A protein surface that mixes charged side chains with nonpolar ones poses a double problem. A binder must cover the nonpolar atoms closely, yet compensate every polar group that it deprives of water. The site considered here, on a DUF3310 domain-containing protein from Bifidobacterium, was such a surface, built from helices and loops rich in arginine and aspartate.

Target sequence: MNKHWVNDPINSPDHYTRSHPGMECIDLTVDTSFCMGNAIKYLWRYHSKGRPVEDLEKARWYLCRCIERGERIAWTRQQRDMLSRLIGQAETVVDCPEYRVWRGIALGDLDSALYDLDQLIEQEENQ

Starting design, a helical minibinder of 64 residues: SELRRRLDRAEERARRLSPAMRDFFLSLLGPQRQRYRDLDPDDPRVARFVAAAERIVDEAEADQ

Structure prediction before any mutation:
Amino acid sequence: MNKHWVNDPINSPDHYTRSHPGMECIDLTVDTSFCMGNAIKYLWRYHSKGRPVEDLEKARWYLCRCIERGERIAWTRQQRDMLSRLIGQAETVVDCPEYRVWRGIALGDLDSALYDLDQLIEQEENQ
Amino acid sequence: SELRRRLDRAEERARRLSPAMRDFFLSLLGPQRQRYRDLDPDDPRVARFVAAAERIVDEAEADQ
Repeated sequence: MNKHWVNDPINSPDHYTRSHPGMECIDLTVDTSFCMGNAIKYLWRYHSKGRPVEDLEKARWYLCRCIERGERIAWTRQQRDMLSRLIGQAETVVDCPEYRVWRGIALGDLDSALYDLDQLIEQEENQ
Repeated sequence: SELRRRLDRAEERARRLSPAMRDFFLSLLGPQRQRYRDLDPDDPRVARFVAAAERIVDEAEADQ
């Protein structure tokens, strides 16, 4: 769906090129809880917004809510394929913990996802 | 311990999944298991990790 059409929808290049091409965030979040969906949304888009630390902190807030609620995580085959691609894409960035955040989410190990998200936030704060 | 036995069984079950699913789940379980190796078994994070691993394998088996 999102072919990176923009406000000038035919011709304007923009920050959409920093998103996850070929995947739509809604396809991962549509049947998740509200909190998990928002955590994923903010983690998904932090690359392409001008305030990456702010987005990651929002992802953290929602992830903490998932943990407090004891949310049980289950993924469909399509969602697992998307998570595998996200892990693989993030793993190509040297010395970046983002792939471990996605891995924790994929396994439903939210404690480790939170720990790695804090490392990612610290890294972004130092850039 | 009982949590270690449950995790070993979940990992063994994962090895029997289709190749793509097996590789996906084993790539998740190995590193995460390593992170919990030295934690007190009574740490609630360990029990939650084991339950999460079992749930993911349960869902994958149901999908085949």

Nothing was measured experimentally; all structures and binding effects were computational predictions. Each mutant was made from the best design available at that point, called the incumbent, and compared with it. All residues named below with numbers above 64 belong to the target, and the others to the binder.

The first substitution was L28->E, in helix 2 of the binder, where the leucine lay against target R103, A106 and L107. This mutant was one to drop, predicted to bind far worse. It could not be placed on the target with confidence. Although R103 offered an opposite charge, the cost of burying a carboxylate beside alanine and leucine probably outweighed any attraction.

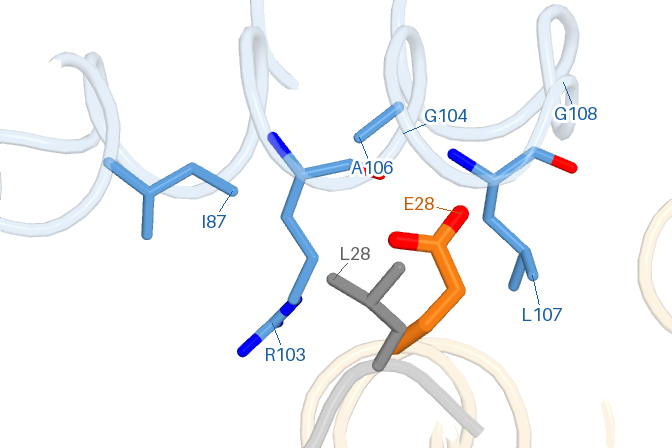
L28->E is overlaid on the earlier pose near target R103, A106 and L107, with the old side chain gray, the new one orange and target residues blue. Dashes in these pictures mark polar contacts in a single prediction; a bond that most other predictions lack is treated as absent in the text.

In helix 3, D63->A replaced an aspartate that formed a salt bridge with target R80. Predicted binding deteriorated sharply, and no dependable model of the complex emerged. A methyl group cannot pair with arginine, so the result suggested that this charge pair helped to hold the end of the helix on the target.

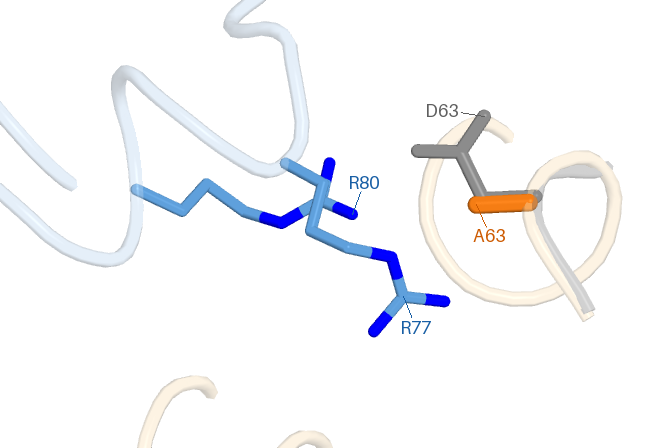
D63->A is overlaid on the earlier pose beside target R77 and R80.

The next mutant combined Q32->Y, R48->Y and A52->Y. Binder Q32 had touched L107 and hydrogen-bonded to R103, D109 and S112, while R48 paired with D111 and A52 rested on G108. Computed affinity worsened greatly, leaving the binding mode uncertain. The rings may have crowded the interface while displacing polar partners, but their separate effects were unknown.

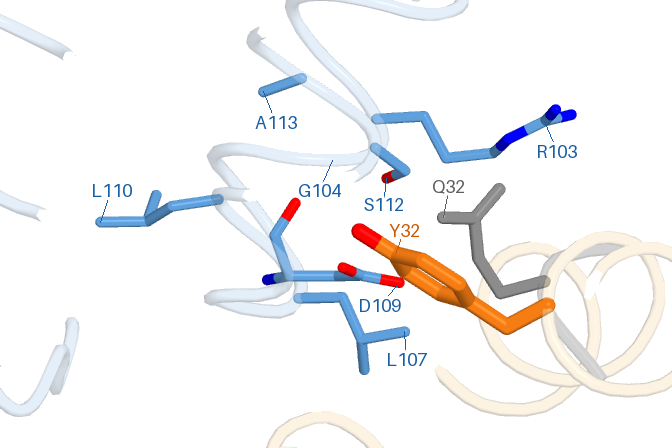
Q32->Y is overlaid on the earlier pose among target R103, L107, D109 and S112.

R48->K, A52->M and A53->L altered the partner of D111, the alanine on G108 and a neighboring alanine that grazed L107. After these substitutions, the binder was expected to bind much more loosely. K48 kept the salt bridge and M52 reached L107 and D109, but L53 found no lasting contact. The binder shifted, separating its F24 from S84 and R45 from D111, and Y36 no longer packed against D109. Added bulk on helix 3 plausibly prevented a close approach.

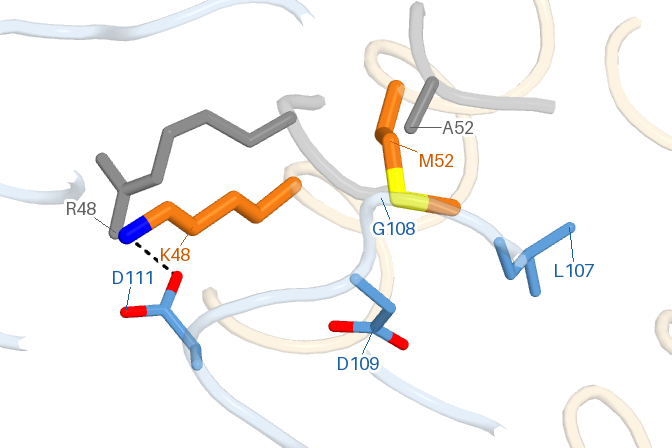
A52->M and R48->K are shown with target L107, G108, D109 and D111.

L28->D, Y36->L and E59->R came together. Besides the leucine over A106 and L107, they replaced a tyrosine hydrogen-bonded to D109 and a glutamate lying against A74. On this prediction, the set would make binding far weaker. No reliable pose was obtained. An acid at position 28 was again a reasonable suspect, although either companion could have contributed.

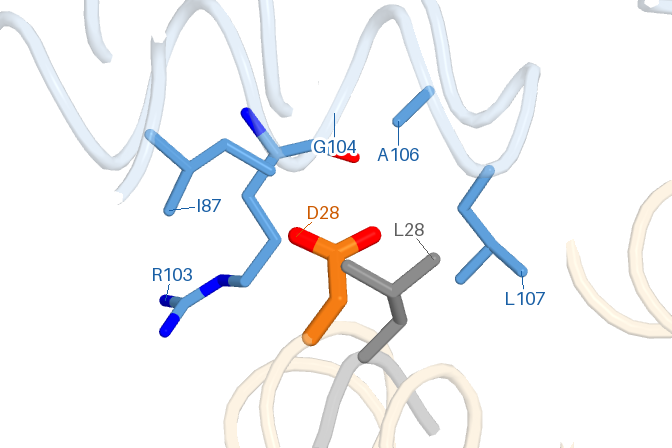
L28->D is overlaid on the earlier pose near target R103, A106 and L107.

M21->F, L29->V and A52->S changed a methionine that brushed R77 and R80, a leucine at the edge of L107, and the alanine on G108. So edited, the binder was predicted to bind more strongly, and it became the incumbent with all three substitutions. F21 settled against R80, V29 still only skimmed L107, and S52 stayed on G108 while adding a hydrogen bond to its backbone. An aromatic ring suits the flat, charged end of arginine, and serine adds a hydroxyl with little bulk, but this mutant could not apportion the credit.

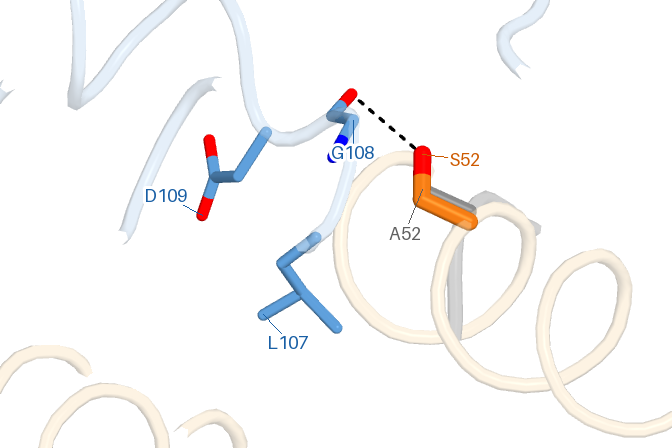
A52->S is shown with target L107, G108 and D109.

F24->L removed a helix 2 ring that contacted target R80, S84 and A106. The mutant brought neither gain nor loss in predicted binding and was not retained. L24 made only glancing contact with R80 and S84, so the fuller packing of phenylalanine appeared dispensable.

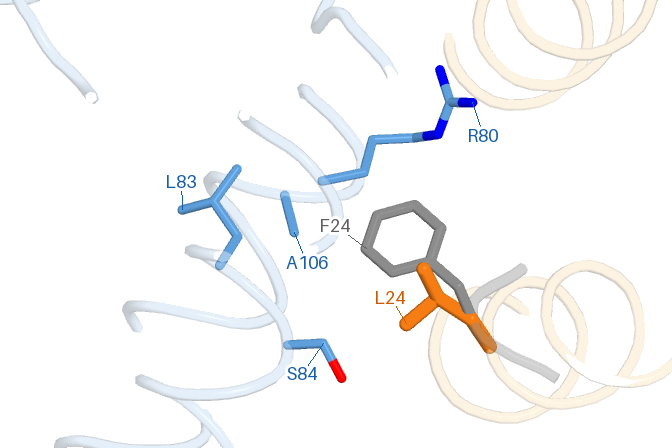
F24->L is shown with target R80, S84 and A106.

D63->E lengthened the acid paired with R80 by one methylene group. Predicted binding improved, and the mutant became the incumbent. E63 formed salt bridges with both R77 and R80 and a hydrogen bond to the R77 backbone, although binder F24 lost touch with S84. The extra reach probably let the same charge fit this basic patch more fully.

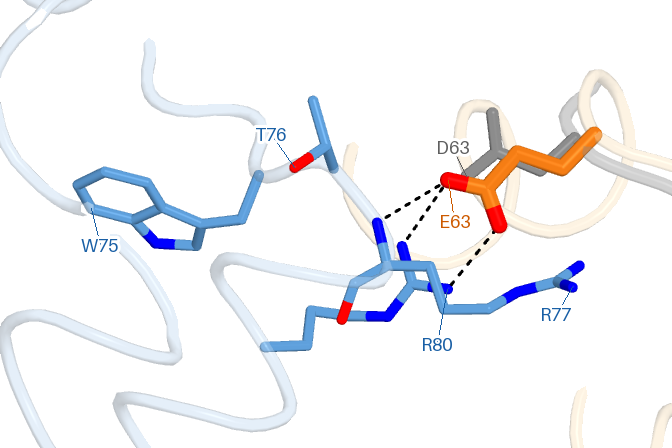
D63->E is shown with target T76, R77 and R80.

R48->M, S52->N and E59->Q, all in helix 3, replaced the residues that met D111, G108 and A74, respectively. Modelled affinity worsened, and the incumbent stood. M48 had no stable partner and Q59 scarcely reached A74 and W75, whereas N52 kept the bond to the G108 backbone and touched L107. Binder F24 regained S84, but R35, Y36 and R45 lost packing against S112, D109 and D111. Removal of the D111 salt bridge may have loosened that side of the interface, though it was not tested alone.

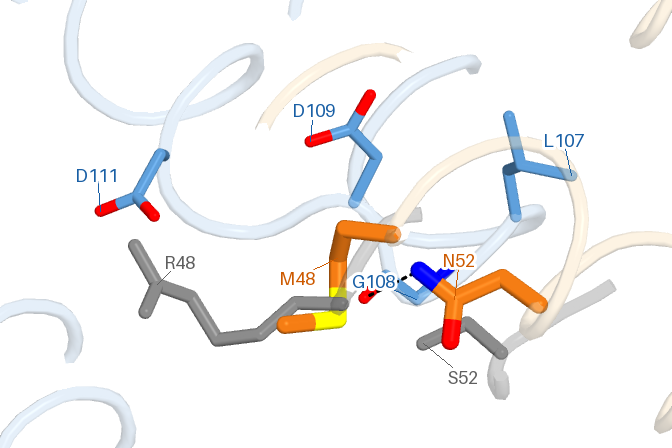
S52->N and R48->M are shown with target L107, G108 and D111.

The following mutant carried S27->E, Q32->K and R55->I. Binder S27 had lightly touched R103, Q32 lay on L107 and bonded to D109 and S112, and R55 leaned on the like-charged R72. Afterward, the binder was predicted to hold the target much more loosely, and its position was poorly defined. Any relief of repulsion at R72 was evidently insufficient. Lysine may have been a poor stand-in for glutamine, whose amide both donates and accepts hydrogen bonds.

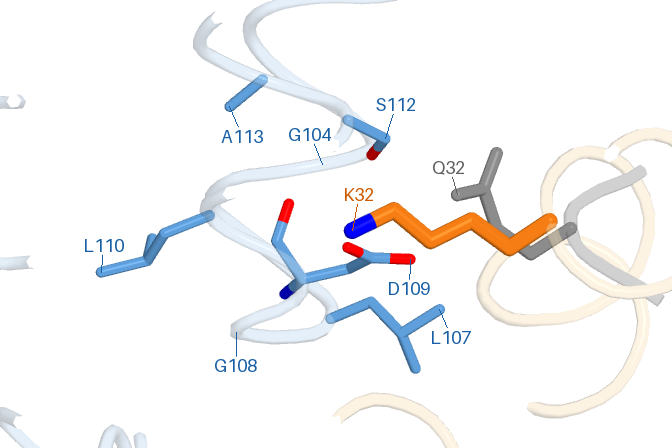
Q32->K is overlaid on the earlier pose near target L107, D109 and S112.

L28->A, A53->K and A60->G replaced the leucine against R103, A106 and L107, along with alanines in marginal contact with L107 and R80. By the computation, these substitutions would make binding much weaker. No convincing complex was found. Lost nonpolar packing, a charge near L107 and the poor helix-forming tendency of glycine were all possible causes.

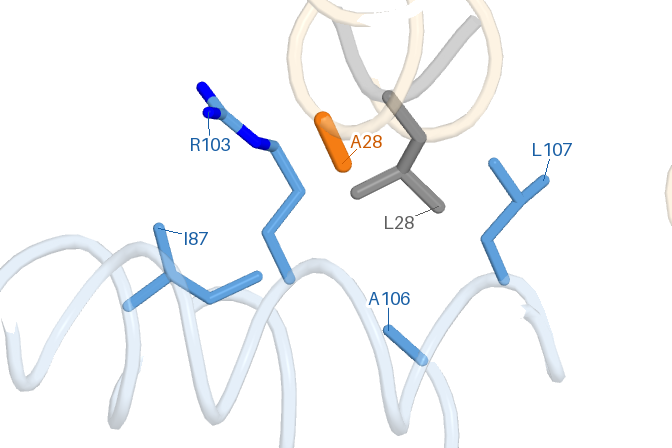
L28->A is overlaid on the earlier pose near target R103, A106 and L107.

F21->Y added a hydroxyl to the helix 2 ring resting on target R80. With this substitution, the binder was expected to bind far less strongly. Y21 nevertheless stayed against R80 and even hydrogen-bonded to it, while binder F24 lost contact with A106 and R35 with S112. These modest changes did not readily explain so large a decline, and they showed that a new hydrogen bond need not be a net gain.

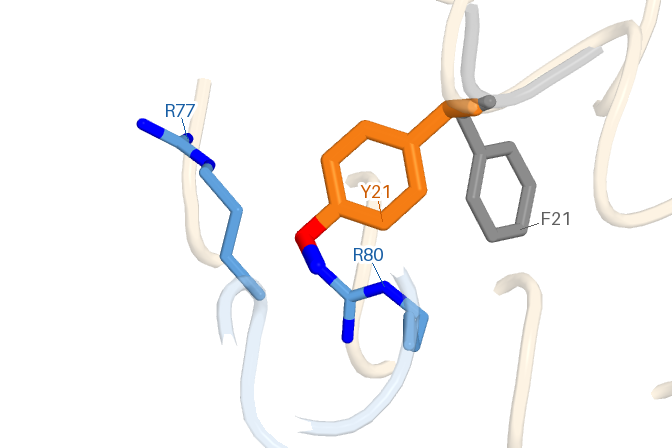
F21->Y is shown with target R77 and R80.

Y36->F, R55->L and E59->D changed the tyrosine bonded to D109, the arginine beside R72 and the glutamate on A74. This mutant was discarded, with far worse predicted binding. L55 lay against R72 and D59 formed a salt bridge with it, but F36 left D109 and merely grazed S112. Binder R35, R45 and F49 also lost packing against S112, D111 and D109. Better charge matching at R72 seemingly failed to offset the disruption around D109.

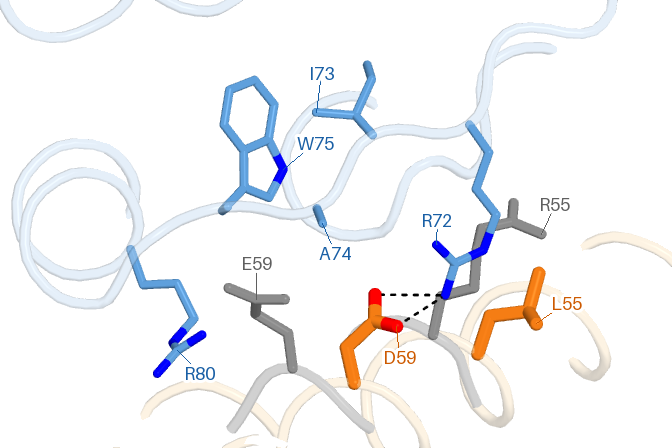
E59->D and R55->L are shown with target R72, I73 and A74.

I56->Q put an amide in place of a helix 3 isoleucine that contacted target L107. Computed binding improved, and this mutant took over as the incumbent. Q56 preserved the packing and hydrogen-bonded to the backbones of I73, W75 and L107, while binder V29 now sat against L107 as well. Loops often leave backbone groups free for pairing, and glutamine apparently had the length to reach them while its methylenes still covered the leucine.

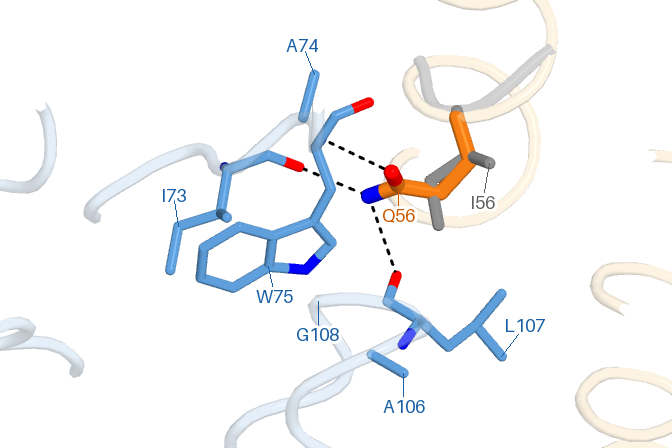
I56->Q is shown with target I73, W75 and L107.

S52->A reversed an earlier substitution, removing the hydroxyl bonded to the G108 backbone. Predicted affinity was maintained, and the incumbent kept its serine. A52 still rested on G108, suggesting that small size mattered more than the hydrogen bond. The earlier gain may therefore have owed more to F21 or V29, although the surrounding sequence had since changed.

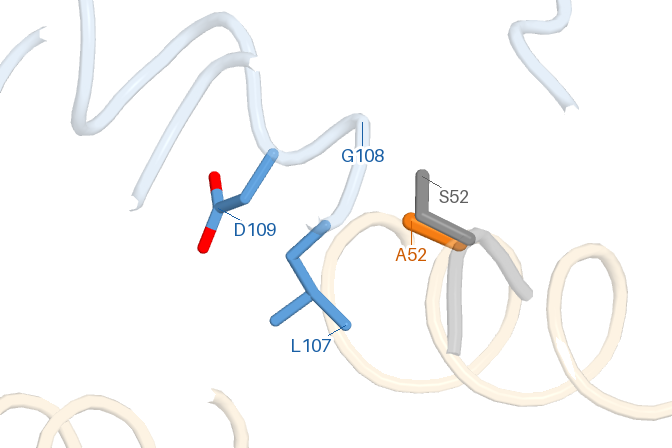
S52->A is shown with target L107, G108 and D109.

R35->Q, Q56->H and E63->P were introduced together. Binder R35 had paired with D116 and touched S112, close to the like-charged R100; Q56 bonded to the target backbone, and E63 paired with R77 and R80. The resulting binder was predicted to bind much more loosely. In a shifted pose, Q35 and P63 had no consistent contacts, and H56 lay on Y99 and bonded to E91 and R103. Binder V29, P31 and Q32 lost their links to L107, R103 and D109. Loss of the salt bridges, perhaps compounded by proline at the helix end, likely helped to displace the binder.

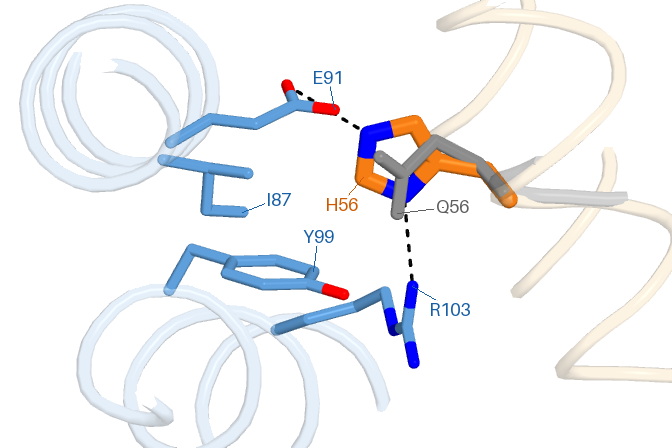
Q56->H is shown near target E91, Y99 and R103, with the old binder overlaid on the new pose.

L28->S, Q56->K and E63->K replaced the leucine over A106 and L107, the amide bonded to I73, W75 and L107, and the acid beside R77 and R80. On this prediction, binding would become far weaker. The binder had no well-defined placement. Serine offered little nonpolar surface, K56 could not accept hydrogen bonds, and K63 would face its own charge, so each substitution was a plausible contributor.

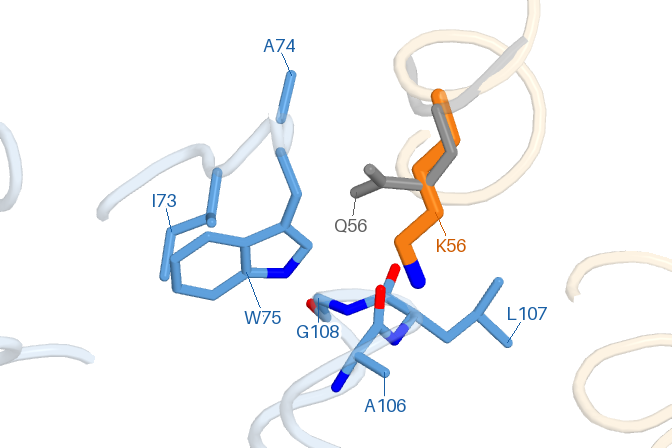
Q56->K is overlaid on the earlier pose near target I73, W75 and L107.

L28->M, Q32->W and E59->Y altered the leucine against R103, A106 and L107, the glutamine bonded to D109 and S112, and the glutamate on A74. Edited in this way, the binder was computed to bind far less strongly. M28 retained A106 and L107, Y59 covered I73 and A74, and W32 only brushed R103. Binder F24, R48 and S52 gained packing against L83, D111 and L107, but V29 left L107, R35 left S112, and Y36 lost its bond to D109. The new packing probably could not replace the polar network around D109.

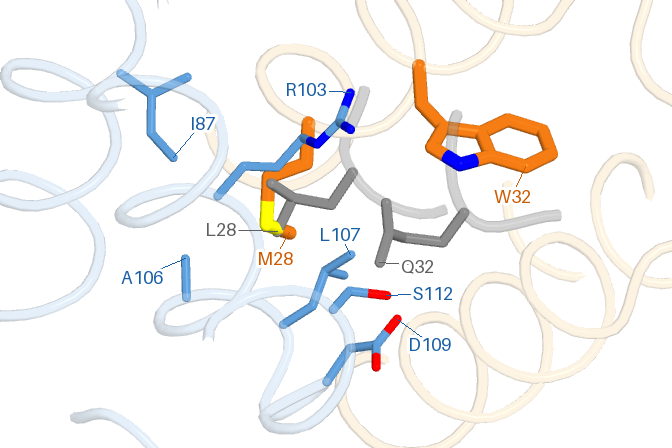
L28->M and Q32->W are shown with target R103, A106, L107, D109 and S112.

The best design overall thus carried M21->F, L29->V, A52->S, I56->Q and D63->E. It was predicted to bind far better than the starting design, and its interface was modelled with confidence.

Final sequence: SELRRRLDRAEERARRLSPAFRDFFLSLVGPQRQRYRDLDPDDPRVARFVASAERQVDEAEAEQ

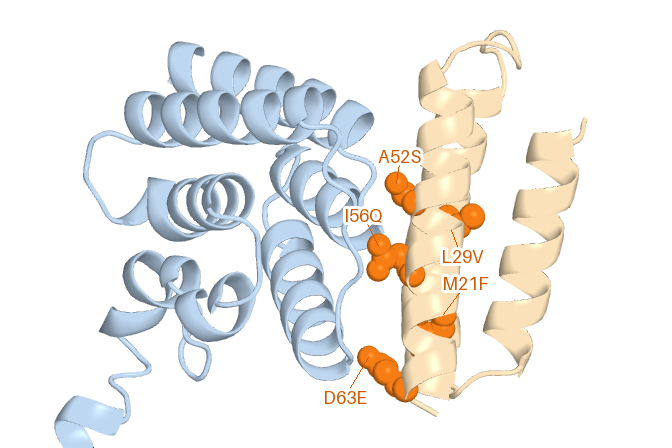
The final complex is shown with the target pale blue, the binder pale orange and the side chains that differ from the start as orange spheres.

Taken together, the predictions favored a nonpolar center surrounded by well-fitted polar groups. Leucine at binder position 28 covered target A106 and L107, with V29 and F49 also meeting L107. Glutamine at 56 joined that center to the target's loop backbone. At 63, an acid suited target R77 and R80, and glutamate did better than aspartate. Position 21 favored phenylalanine over tyrosine, whereas 24 tolerated leucine and 52 accepted either alanine or serine.

On the less direct evidence of combined substitutions, the predictions also favored keeping binder Q32 and Y36 as hydrogen-bond partners for target D109, and R35 and R48 opposite D116 and D111, while avoiding bulk at 32 and 52. The clearest things to avoid were an acid at 28, loss of the acid at 63 and a hydroxyl on the ring at 21.